Biochemist: The target is the competence type IV pilus minor pilin ComGF from Staphylococcus simulans: PLFKSVKTVNKHMDDASLCHYEFFAQDISREIKHIPIDKINVSNRRITLQEDSKQTAYIFSNRKIYKNINSRGNITLIQDISDFKVTKIDDKYLKVEMTLIENEEKYYKVLYL

The starting antibody Fv, numbered sequentially along each chain, is: VH: EVQLVESGGGLVQPGGSLRLSCAASGFTYPIEVMHWVRQAPGKGLEWVGWIDAVLGKTDYADSVKGRFTISADTSKNTAYLQMNSLRAEDTAVYYCAREDGNNIYWGQGTLVTVSS VL: DIQMTQSPSSLSASVGDRVTITCRASQDIYSNLAWYQQKPGKAPKLLIYSADRLQSGVPSRFSGSGSGTDFTLTISSLQPEDFATYYCQQDYEPPYTFGQGTKVEIK

Predicted starting complex, target first:
Amino acid sequence: PLFKSVKTVNKHMDDASLCHYEFFAQDISREIKHIPIDKINVSNRRITLQEDSKQTAYIFSNRKIYKNINSRGNITLIQDISDFKVTKIDDKYLKVEMTLIENEEKYYKVLYL
Amino acid sequence: EVQLVESGGGLVQPGGSLRLSCAASGFTYPIEVMHWVRQAPGKGLEWVGWIDAVLGKTDYADSVKGRFTISADTSKNTAYLQMNSLRAEDTAVYYCAREDGNNIYWGQGTLVTVSS
Amino acid sequence: DIQMTQSPSSLSASVGDRVTITCRASQDIYSNLAWYQQKPGKAPKLLIYSADRLQSGVPSRFSGSGSGTDFTLTISSLQPEDFATYYCQQDYEPPYTFGQGTKVEIK
Repeated sequence: PLFKSVKTVNKHMDDASLCHYEFFAQDISREIKHIPIDKINVSNRRITLQEDSKQTAYIFSNRKIYKNINSRGNITLIQDISDFKVTKIDDKYLKVEMTLIENEEKYYKVLYL
Repeated sequence: EVQLVESGGGLVQPGGSLRLSCAASGFTYPIEVMHWVRQAPGKGLEWVGWIDAVLGKTDYADSVKGRFTISADTSKNTAYLQMNSLRAEDTAVYYCAREDGNNIYWGQGTLVTVSS
Repeated sequence: DIQMTQSPSSLSASVGDRVTITCRASQDIYSNLAWYQQKPGKAPKLLIYSADRLQSGVPSRFSGSGSGTDFTLTISSLQPEDFATYYCQQDYEPPYTFGQGTKVEIK
């Protein structure tokens, strides 16, 4: 799908922090790739992907994003997030906005899925 | 139509225990996040605690930590607030509030009176 | 714990007035703030989430603004049904504290 891509805005984050963001972006992009938009539930707290017997959730809580599959186990994908906002655009794709904090500096990231 | 119904409120002596229930109906999904919020007579709102049933996490306000326990039975779409070692200052209307998308739905509240 | 301070504690205004209520957080909460309306004997009702996002079904005369530590709820033209107490709540980190409330009375 043409709209499932990673887009970053100007930043000067260290390599480790950028790597964590890019892993999160790649992971959710991969998981969402073949899921119809009407099987994607969103809020500013979570993104839930429903495939037949598999439910994948990306959950923003306590400055972290966790990945959860079928309500079993939680994997922290990224931390030090101050804001997480999700918008479903025209019932076609998602806009995910997040603010990362590194050394008291704010880095705004936008991801289109 | 979505509905949250609290039950279990009443009169209890200091040091006693009480268990509140919050039954959810009409929601598309099982309980994910449920909050308890209380309001003492004539006072403002006080967040008591929450459960995220998917993450398996709870947190509590300092004023109740160690005395109150929040749990959920997702098969019954019901959350619980177990209140132990109750004090006079716990007297309040207790609301459950459920997150659903970017909305939050509230029950009507149940009164707990801790009489000294 | 993050403390939320509302101002004023109460106000009186006439129908049609522009009403402004402020909320100050004791630390940076970014945009993690909600505004609630509560009428006597009723549960609170969510008006604004994420500082400036209007909840579905809430009249457009309500708006929220601010980020960081200073936040504002505005009612652009007060209506008789807006008699209520208004609360801010931070949802940045537990415990998710409320402000002490602002009671709005119509003259």

Structural biologist: Every structure and binding effect we discuss is computed, not measured.

Biochemist: What does V54S in VH CDR-H2 do?

Structural biologist: It is expected to leave affinity about the same. VH Val54 rests against the target's Ile59, whereas serine hydrogen-bonds to the target's Asn68. A polar contact seems to make up for a hydrophobic one, and the parent sequence stays as it is.

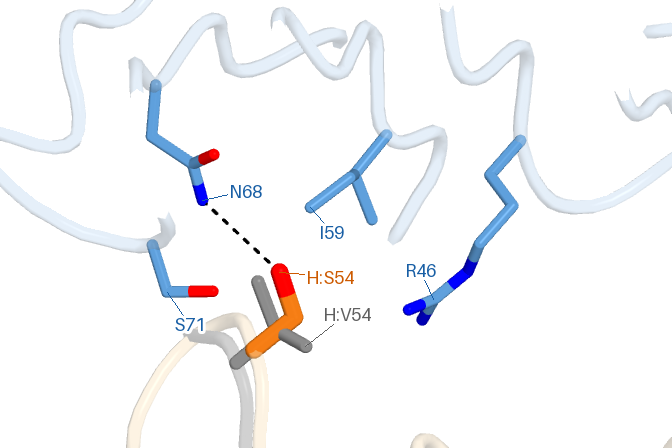
VH V54S near target Arg46, Ile59, Asn68 and Ser71, with the old side chain gray, the new one orange and target residues blue. Only one of the repeated predictions is pictured each time, with dashes for its possible hydrogen bonds; some don't hold up in repeat predictions, and the text doesn't count them.

Biochemist: And VH V54H together with S31E in VL CDR-L1?

Structural biologist: That variant is expected to be a weaker binder, so it is dropped. VH His54 leaves the target's Ile59 for Asn68 and Ser71. VL Glu31 forms a salt bridge with the target's Lys106 but gives up serine's hydrogen bonding to Asp83. Either exchange could be responsible.

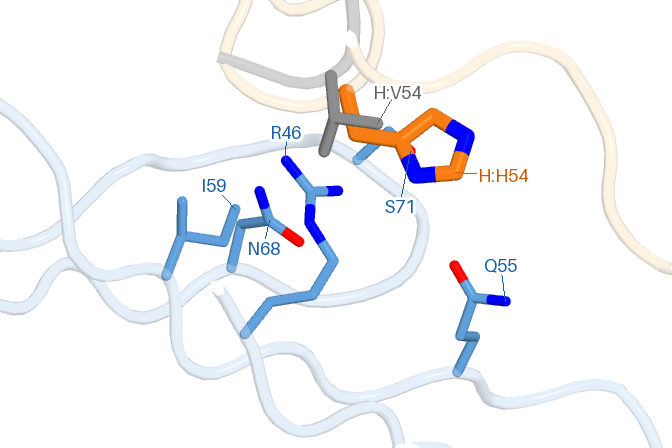
VH V54H with target Arg46, Gln55, Ile59, Asn68 and Ser71.

Biochemist: What about G101F in VH CDR-H3?

Structural biologist: The edit is computed to be unfavorable. VH Gly101 only grazes the target's Val42 and Ser43, while phenylalanine lies against Asn41. Despite some new VL contacts, VH Glu99 stops packing against the target's Arg45, and VH Asn102 and Leu55 lose hydrogen bonds to the target's Asn44 and Asn74, respectively. The side chain may disturb how the loop sits, and glycine stays.

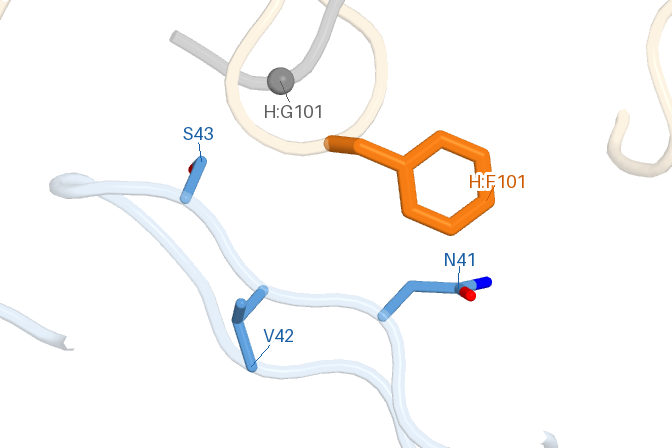
VH G101F with target Asn41, Val42 and Ser43.

Biochemist: How does R53T in VL CDR-L2 fare?

Structural biologist: It is expected to enhance affinity. VL Arg53 holds a positive charge close to the target's Lys85, and threonine makes no lasting contact. Relief of that repulsion probably explains the gain, even though VL Ser31 loses a hydrogen bond to the target's Asp83. This variant becomes the parent sequence.

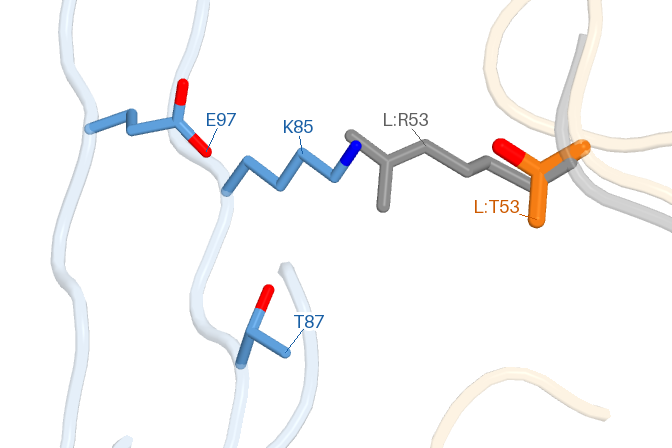
VL R53T with target Lys85, Thr87 and Glu97.

Biochemist: What happens with E99G in VH CDR-H3?

Structural biologist: Affinity is expected to fall. VH Glu99 lies against the target's Arg45 and forms a salt bridge with it, while glycine merely brushes Ser43 and Asn44. The Fv shifts, and VL Asp91 pairs with that arginine instead. The substitute apparently falls short, so the glutamate is kept.

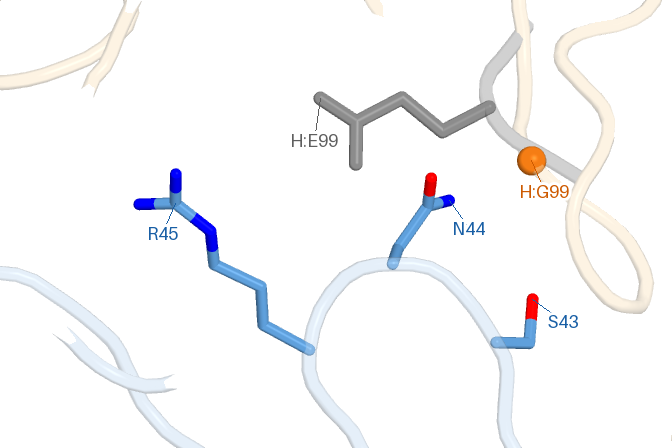
VH E99G with target Ser43, Asn44 and Arg45.

Biochemist: Suppose VH takes both E32W in CDR-H1 and L55Q in CDR-H2.

Structural biologist: The result is expected to be a much weaker binder and is set aside. VH Glu32 has a salt bridge with the target's Arg46, and tryptophan finds no stable partner. VH Gln55 keeps leucine's contact with the target's Ile59 and its backbone hydrogen bond to Asn74, but no longer nestles against Tyr66 and Asn74. Both charge pairing and packing suffer, and their shares can't be separated.

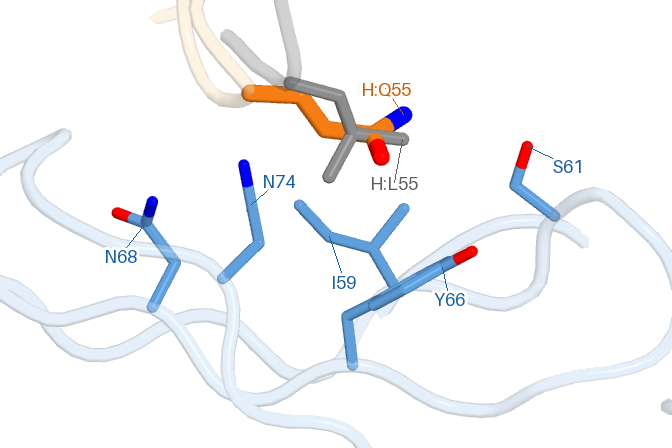
VH L55Q with target Ile59, Ser61, Tyr66, Asn68 and Asn74.

Biochemist: What does VH G101V do?

Structural biologist: It is computed to be strongly unfavorable, and glycine remains. Where VH Gly101 skims the target's Ser43, valine makes a main-chain hydrogen bond with Val42, and other hydrogen bonds appear nearby. Yet, as with phenylalanine, VH Glu99 loses its packing against the target's Arg45 and VH Asn102 its bond to the Asn44 backbone. Asn102 also leaves the target's Ser43. I infer that this loop needs glycine's small size or flexibility.

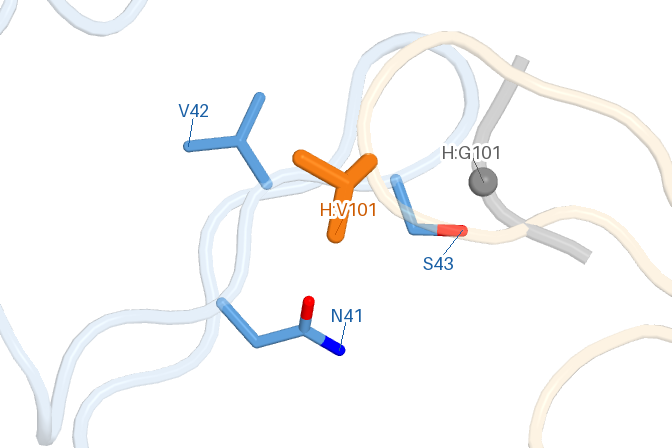
VH G101V with target Asn41, Val42 and Ser43.

Biochemist: And D52V in VH CDR-H2 combined with N32S in VL CDR-L1?

Structural biologist: The pair is expected to reduce affinity sharply and is not carried forward. In the parent sequence, VH Asp52 forms a salt bridge with the target's Arg46, and VL Asn32 hydrogen-bonds to the backbone of the target's Ser82. The variant can't be placed reliably, so its contacts are unknown. Valine cannot pair with a charge, but the serine may matter too.

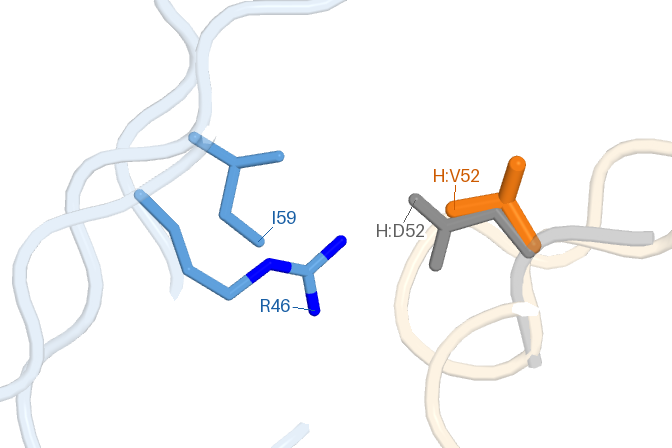
VH D52V overlaid on the parent's pose, with target Arg46 and Ile59.

Biochemist: What about VH V54Y?

Structural biologist: This one is expected to be a weaker binder. VH Val54 now touches the target's Ile59 and Asn68; tyrosine keeps Ile59 but trades Asn68 for Arg46. Since serine is tolerated, and both variants with a ring here lose ground, the site may prefer small side chains. Valine stays.

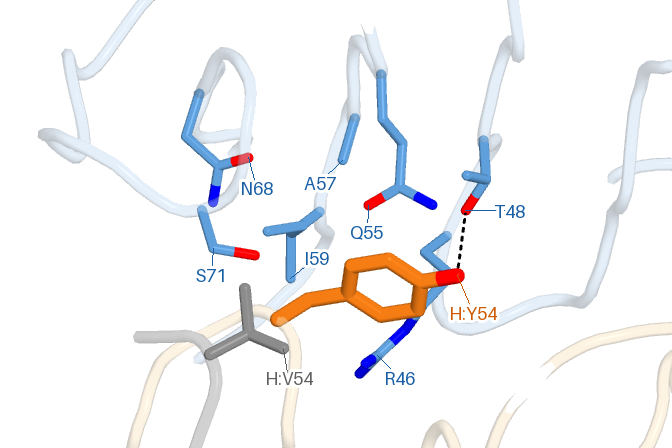
VH V54Y with target Arg46, Thr48, Gln55, Ala57, Ile59, Asn68 and Ser71.

Biochemist: How does VL N32R turn out?

Structural biologist: It is computed to be favorable and joins the parent sequence. VL Asn32 hydrogen-bonds to the backbone of the target's Ser82. Arginine instead forms a salt bridge with the target's Asp83, hydrogen-bonds to the backbones of Asn44 and Phe84, and lies against Asn44, Phe60 and Asp83. Its reach and charge seem to outweigh having the target's Arg45 nearby. VL Tyr30 and Ser31 also gain contacts, while VH Tyr29 and Glu32 lose packing against the target's Asn41 and Arg46, respectively.

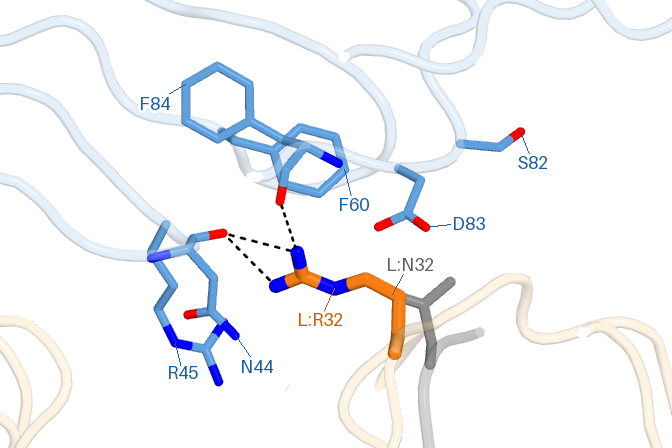
VL N32R with target Asn44, Arg45, Phe60, Ser82, Asp83 and Phe84.

Biochemist: What of VL D28E in CDR-L1 with VL Y49V in the framework?

Structural biologist: Together they are computed to be roughly neutral, and neither is kept. Either acid at VL position 28 forms a salt bridge with the target's Lys106, and either residue at VL position 49 hardly reaches the target's Asn44. VH Leu55 loses its backbone hydrogen bond to the target's Asn74, at no evident cost.

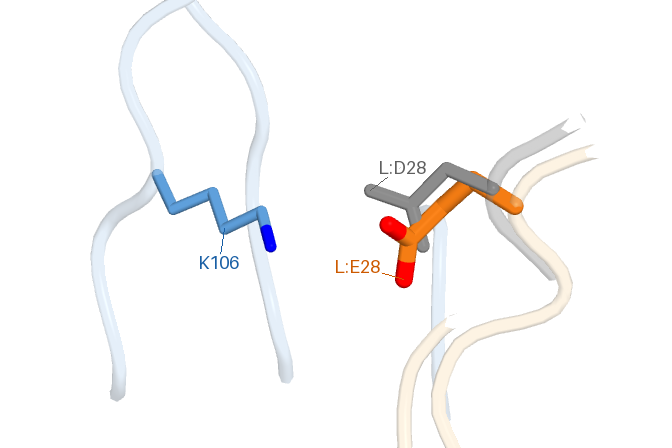
VL D28E with target Lys106.

Biochemist: And I104V in VH CDR-H3?

Structural biologist: No real change in affinity is expected. Neither side chain engages the target consistently, so trimming a methyl group probably matters little. The parent sequence keeps isoleucine.

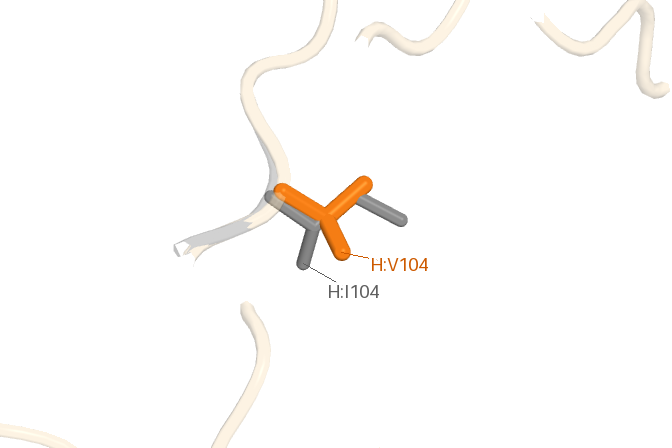
VH I104V, with no target residue close enough to be drawn.

Biochemist: What happens with Y29W in VH CDR-H1 plus Y96F in VL CDR-L3?

Structural biologist: The variant is expected to be a stronger binder and becomes the parent sequence. VH Tyr29 has no persistent contact at this stage, whereas tryptophan's broad ring spreads over the target's Lys39, Ile40, Asn41, Thr48 and Gln50. VH Glu32 regains its packing against the target's Arg46 and hydrogen-bonds to Thr48, and VH Asp100 bonds to the target's Asn41. VL position 96 only grazes the target's Arg45 with either ring. The contacts point toward tryptophan, but neither edit is tested alone.

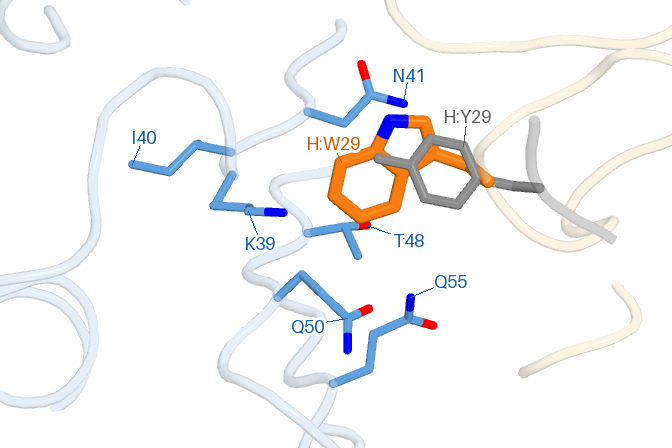
VH Y29W with target Lys39, Ile40, Asn41, Thr48, Gln50 and Gln55.

Biochemist: What does VL R32G do?

Structural biologist: It is expected to reduce affinity greatly, so arginine stays. Glycine replaces none of VL Arg32's bonds or packing around the target's Asn44, Phe60, Asp83 and Phe84. VH Trp50 and Glu99 also stop packing against the target's Arg45, although VL Asp91 gains a hydrogen bond there. The long, charged side chain appears to anchor this region.

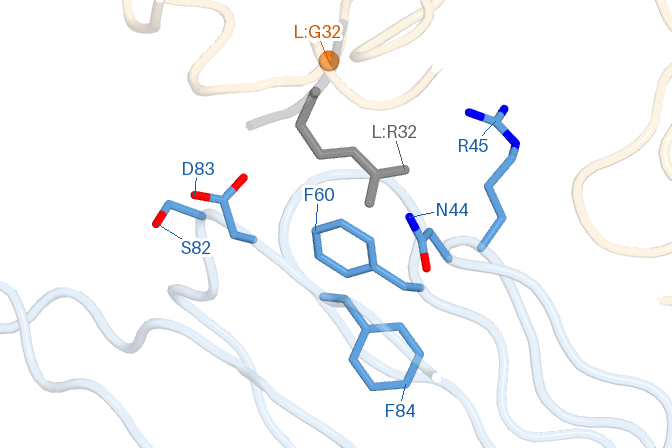
VL R32G with target Asn44, Arg45, Phe60, Ser82, Asp83 and Phe84.

Biochemist: And VL R32K with E93W in VL CDR-L3?

Structural biologist: Affinity is expected to be about unchanged, and the parent sequence stands. VL Lys32 preserves the salt bridge to the target's Asp83, the bond to the Phe84 backbone and the packing against Asn44, though it misses Phe60. VL Trp93 exchanges glutamate's salt bridge with the target's Arg63 for packing against Asn62 and Arg63. Lysine seems to do much of arginine's job, but the edits could be offsetting each other.

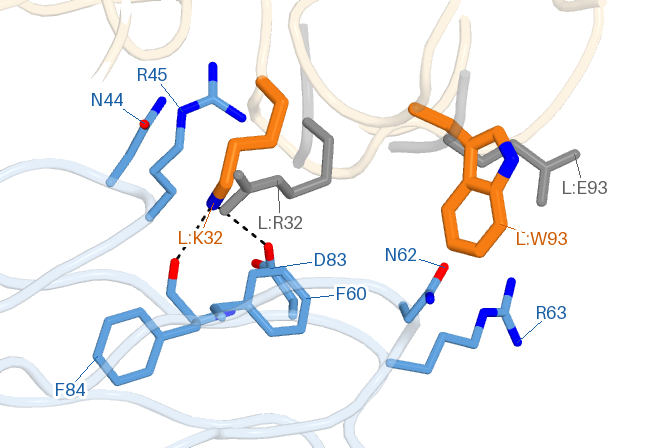
VL R32K and E93W with target Asn44, Arg45, Phe60, Asn62, Arg63, Asp83 and Phe84.

Biochemist: How about VH L55N?

Structural biologist: It is computed to be unfavorable and is not adopted. VH Leu55 sits against the target's Ile59, Tyr66 and Asn74. Asparagine keeps Ile59 and hydrogen-bonds to Asn74 but loses Tyr66, and VH Glu32 slips from its packing against the target's Arg46. Glutamine also loses Tyr66, which suggests that this patch suits a hydrophobic side chain.

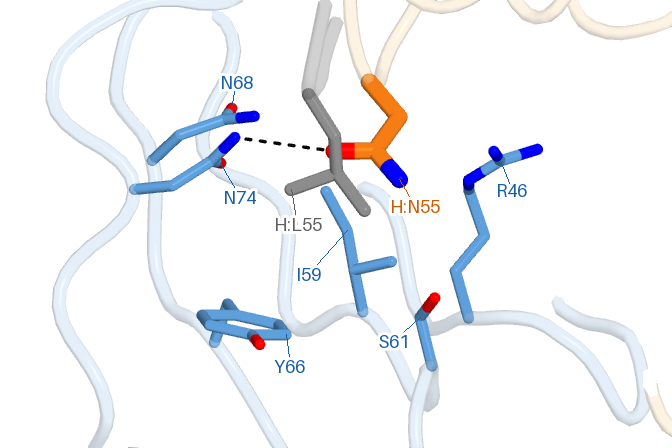
VH L55N with target Arg46, Ile59, Ser61, Tyr66, Asn68 and Asn74.

Biochemist: Which design comes out best overall?

Structural biologist: The one carrying VH Y29W and VL N32R, R53T and Y96F. It is expected to be a much stronger binder than the starting Fv, and its interface is predicted with confidence. Its sequence is: VH: EVQLVESGGGLVQPGGSLRLSCAASGFTWPIEVMHWVRQAPGKGLEWVGWIDAVLGKTDYADSVKGRFTISADTSKNTAYLQMNSLRAEDTAVYYCAREDGNNIYWGQGTLVTVSS VL: DIQMTQSPSSLSASVGDRVTITCRASQDIYSRLAWYQQKPGKAPKLLIYSADTLQSGVPSRFSGSGSGTDFTLTISSLQPEDFATYYCQQDYEPPFTFGQGTKVEIK

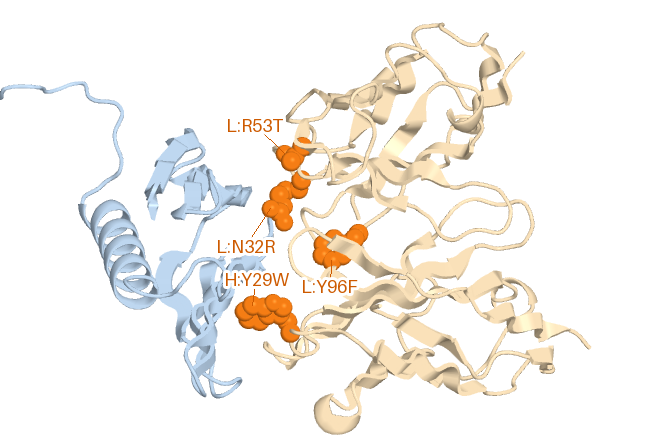
The final complex, with the target pale blue, the binder pale orange and side chains that differ from the start as orange spheres.

Biochemist: So what does this target want from a binder?

Structural biologist: The predictions favor acids facing its arginines: VH Glu99 at the target's Arg45, and VH Glu32 and Asp52 at its Arg46, although the latter pair is only tested alongside other edits. They also favor a long, positive side chain at VL position 32, reaching the target's Asp83 and neighboring backbone. Arginine has the clearest support there, and lysine may serve.

For packing, they favor leucine at VH position 55 against the target's Ile59 and Tyr66, and probably tryptophan at VH position 29 over the surface around its Asn41 and Thr48. VL Tyr30 and Tyr92 contribute further modelled contacts but are untested. VH position 54 does best with a small residue, and VH position 101 with glycine.

The things to avoid, on these predictions, are a positive charge at VL position 53 beside the target's Lys85, rings at VH position 54, polar amides at VH position 55, bulk at VH position 101, and stripping the side chain from VH Glu99 or VL Arg32.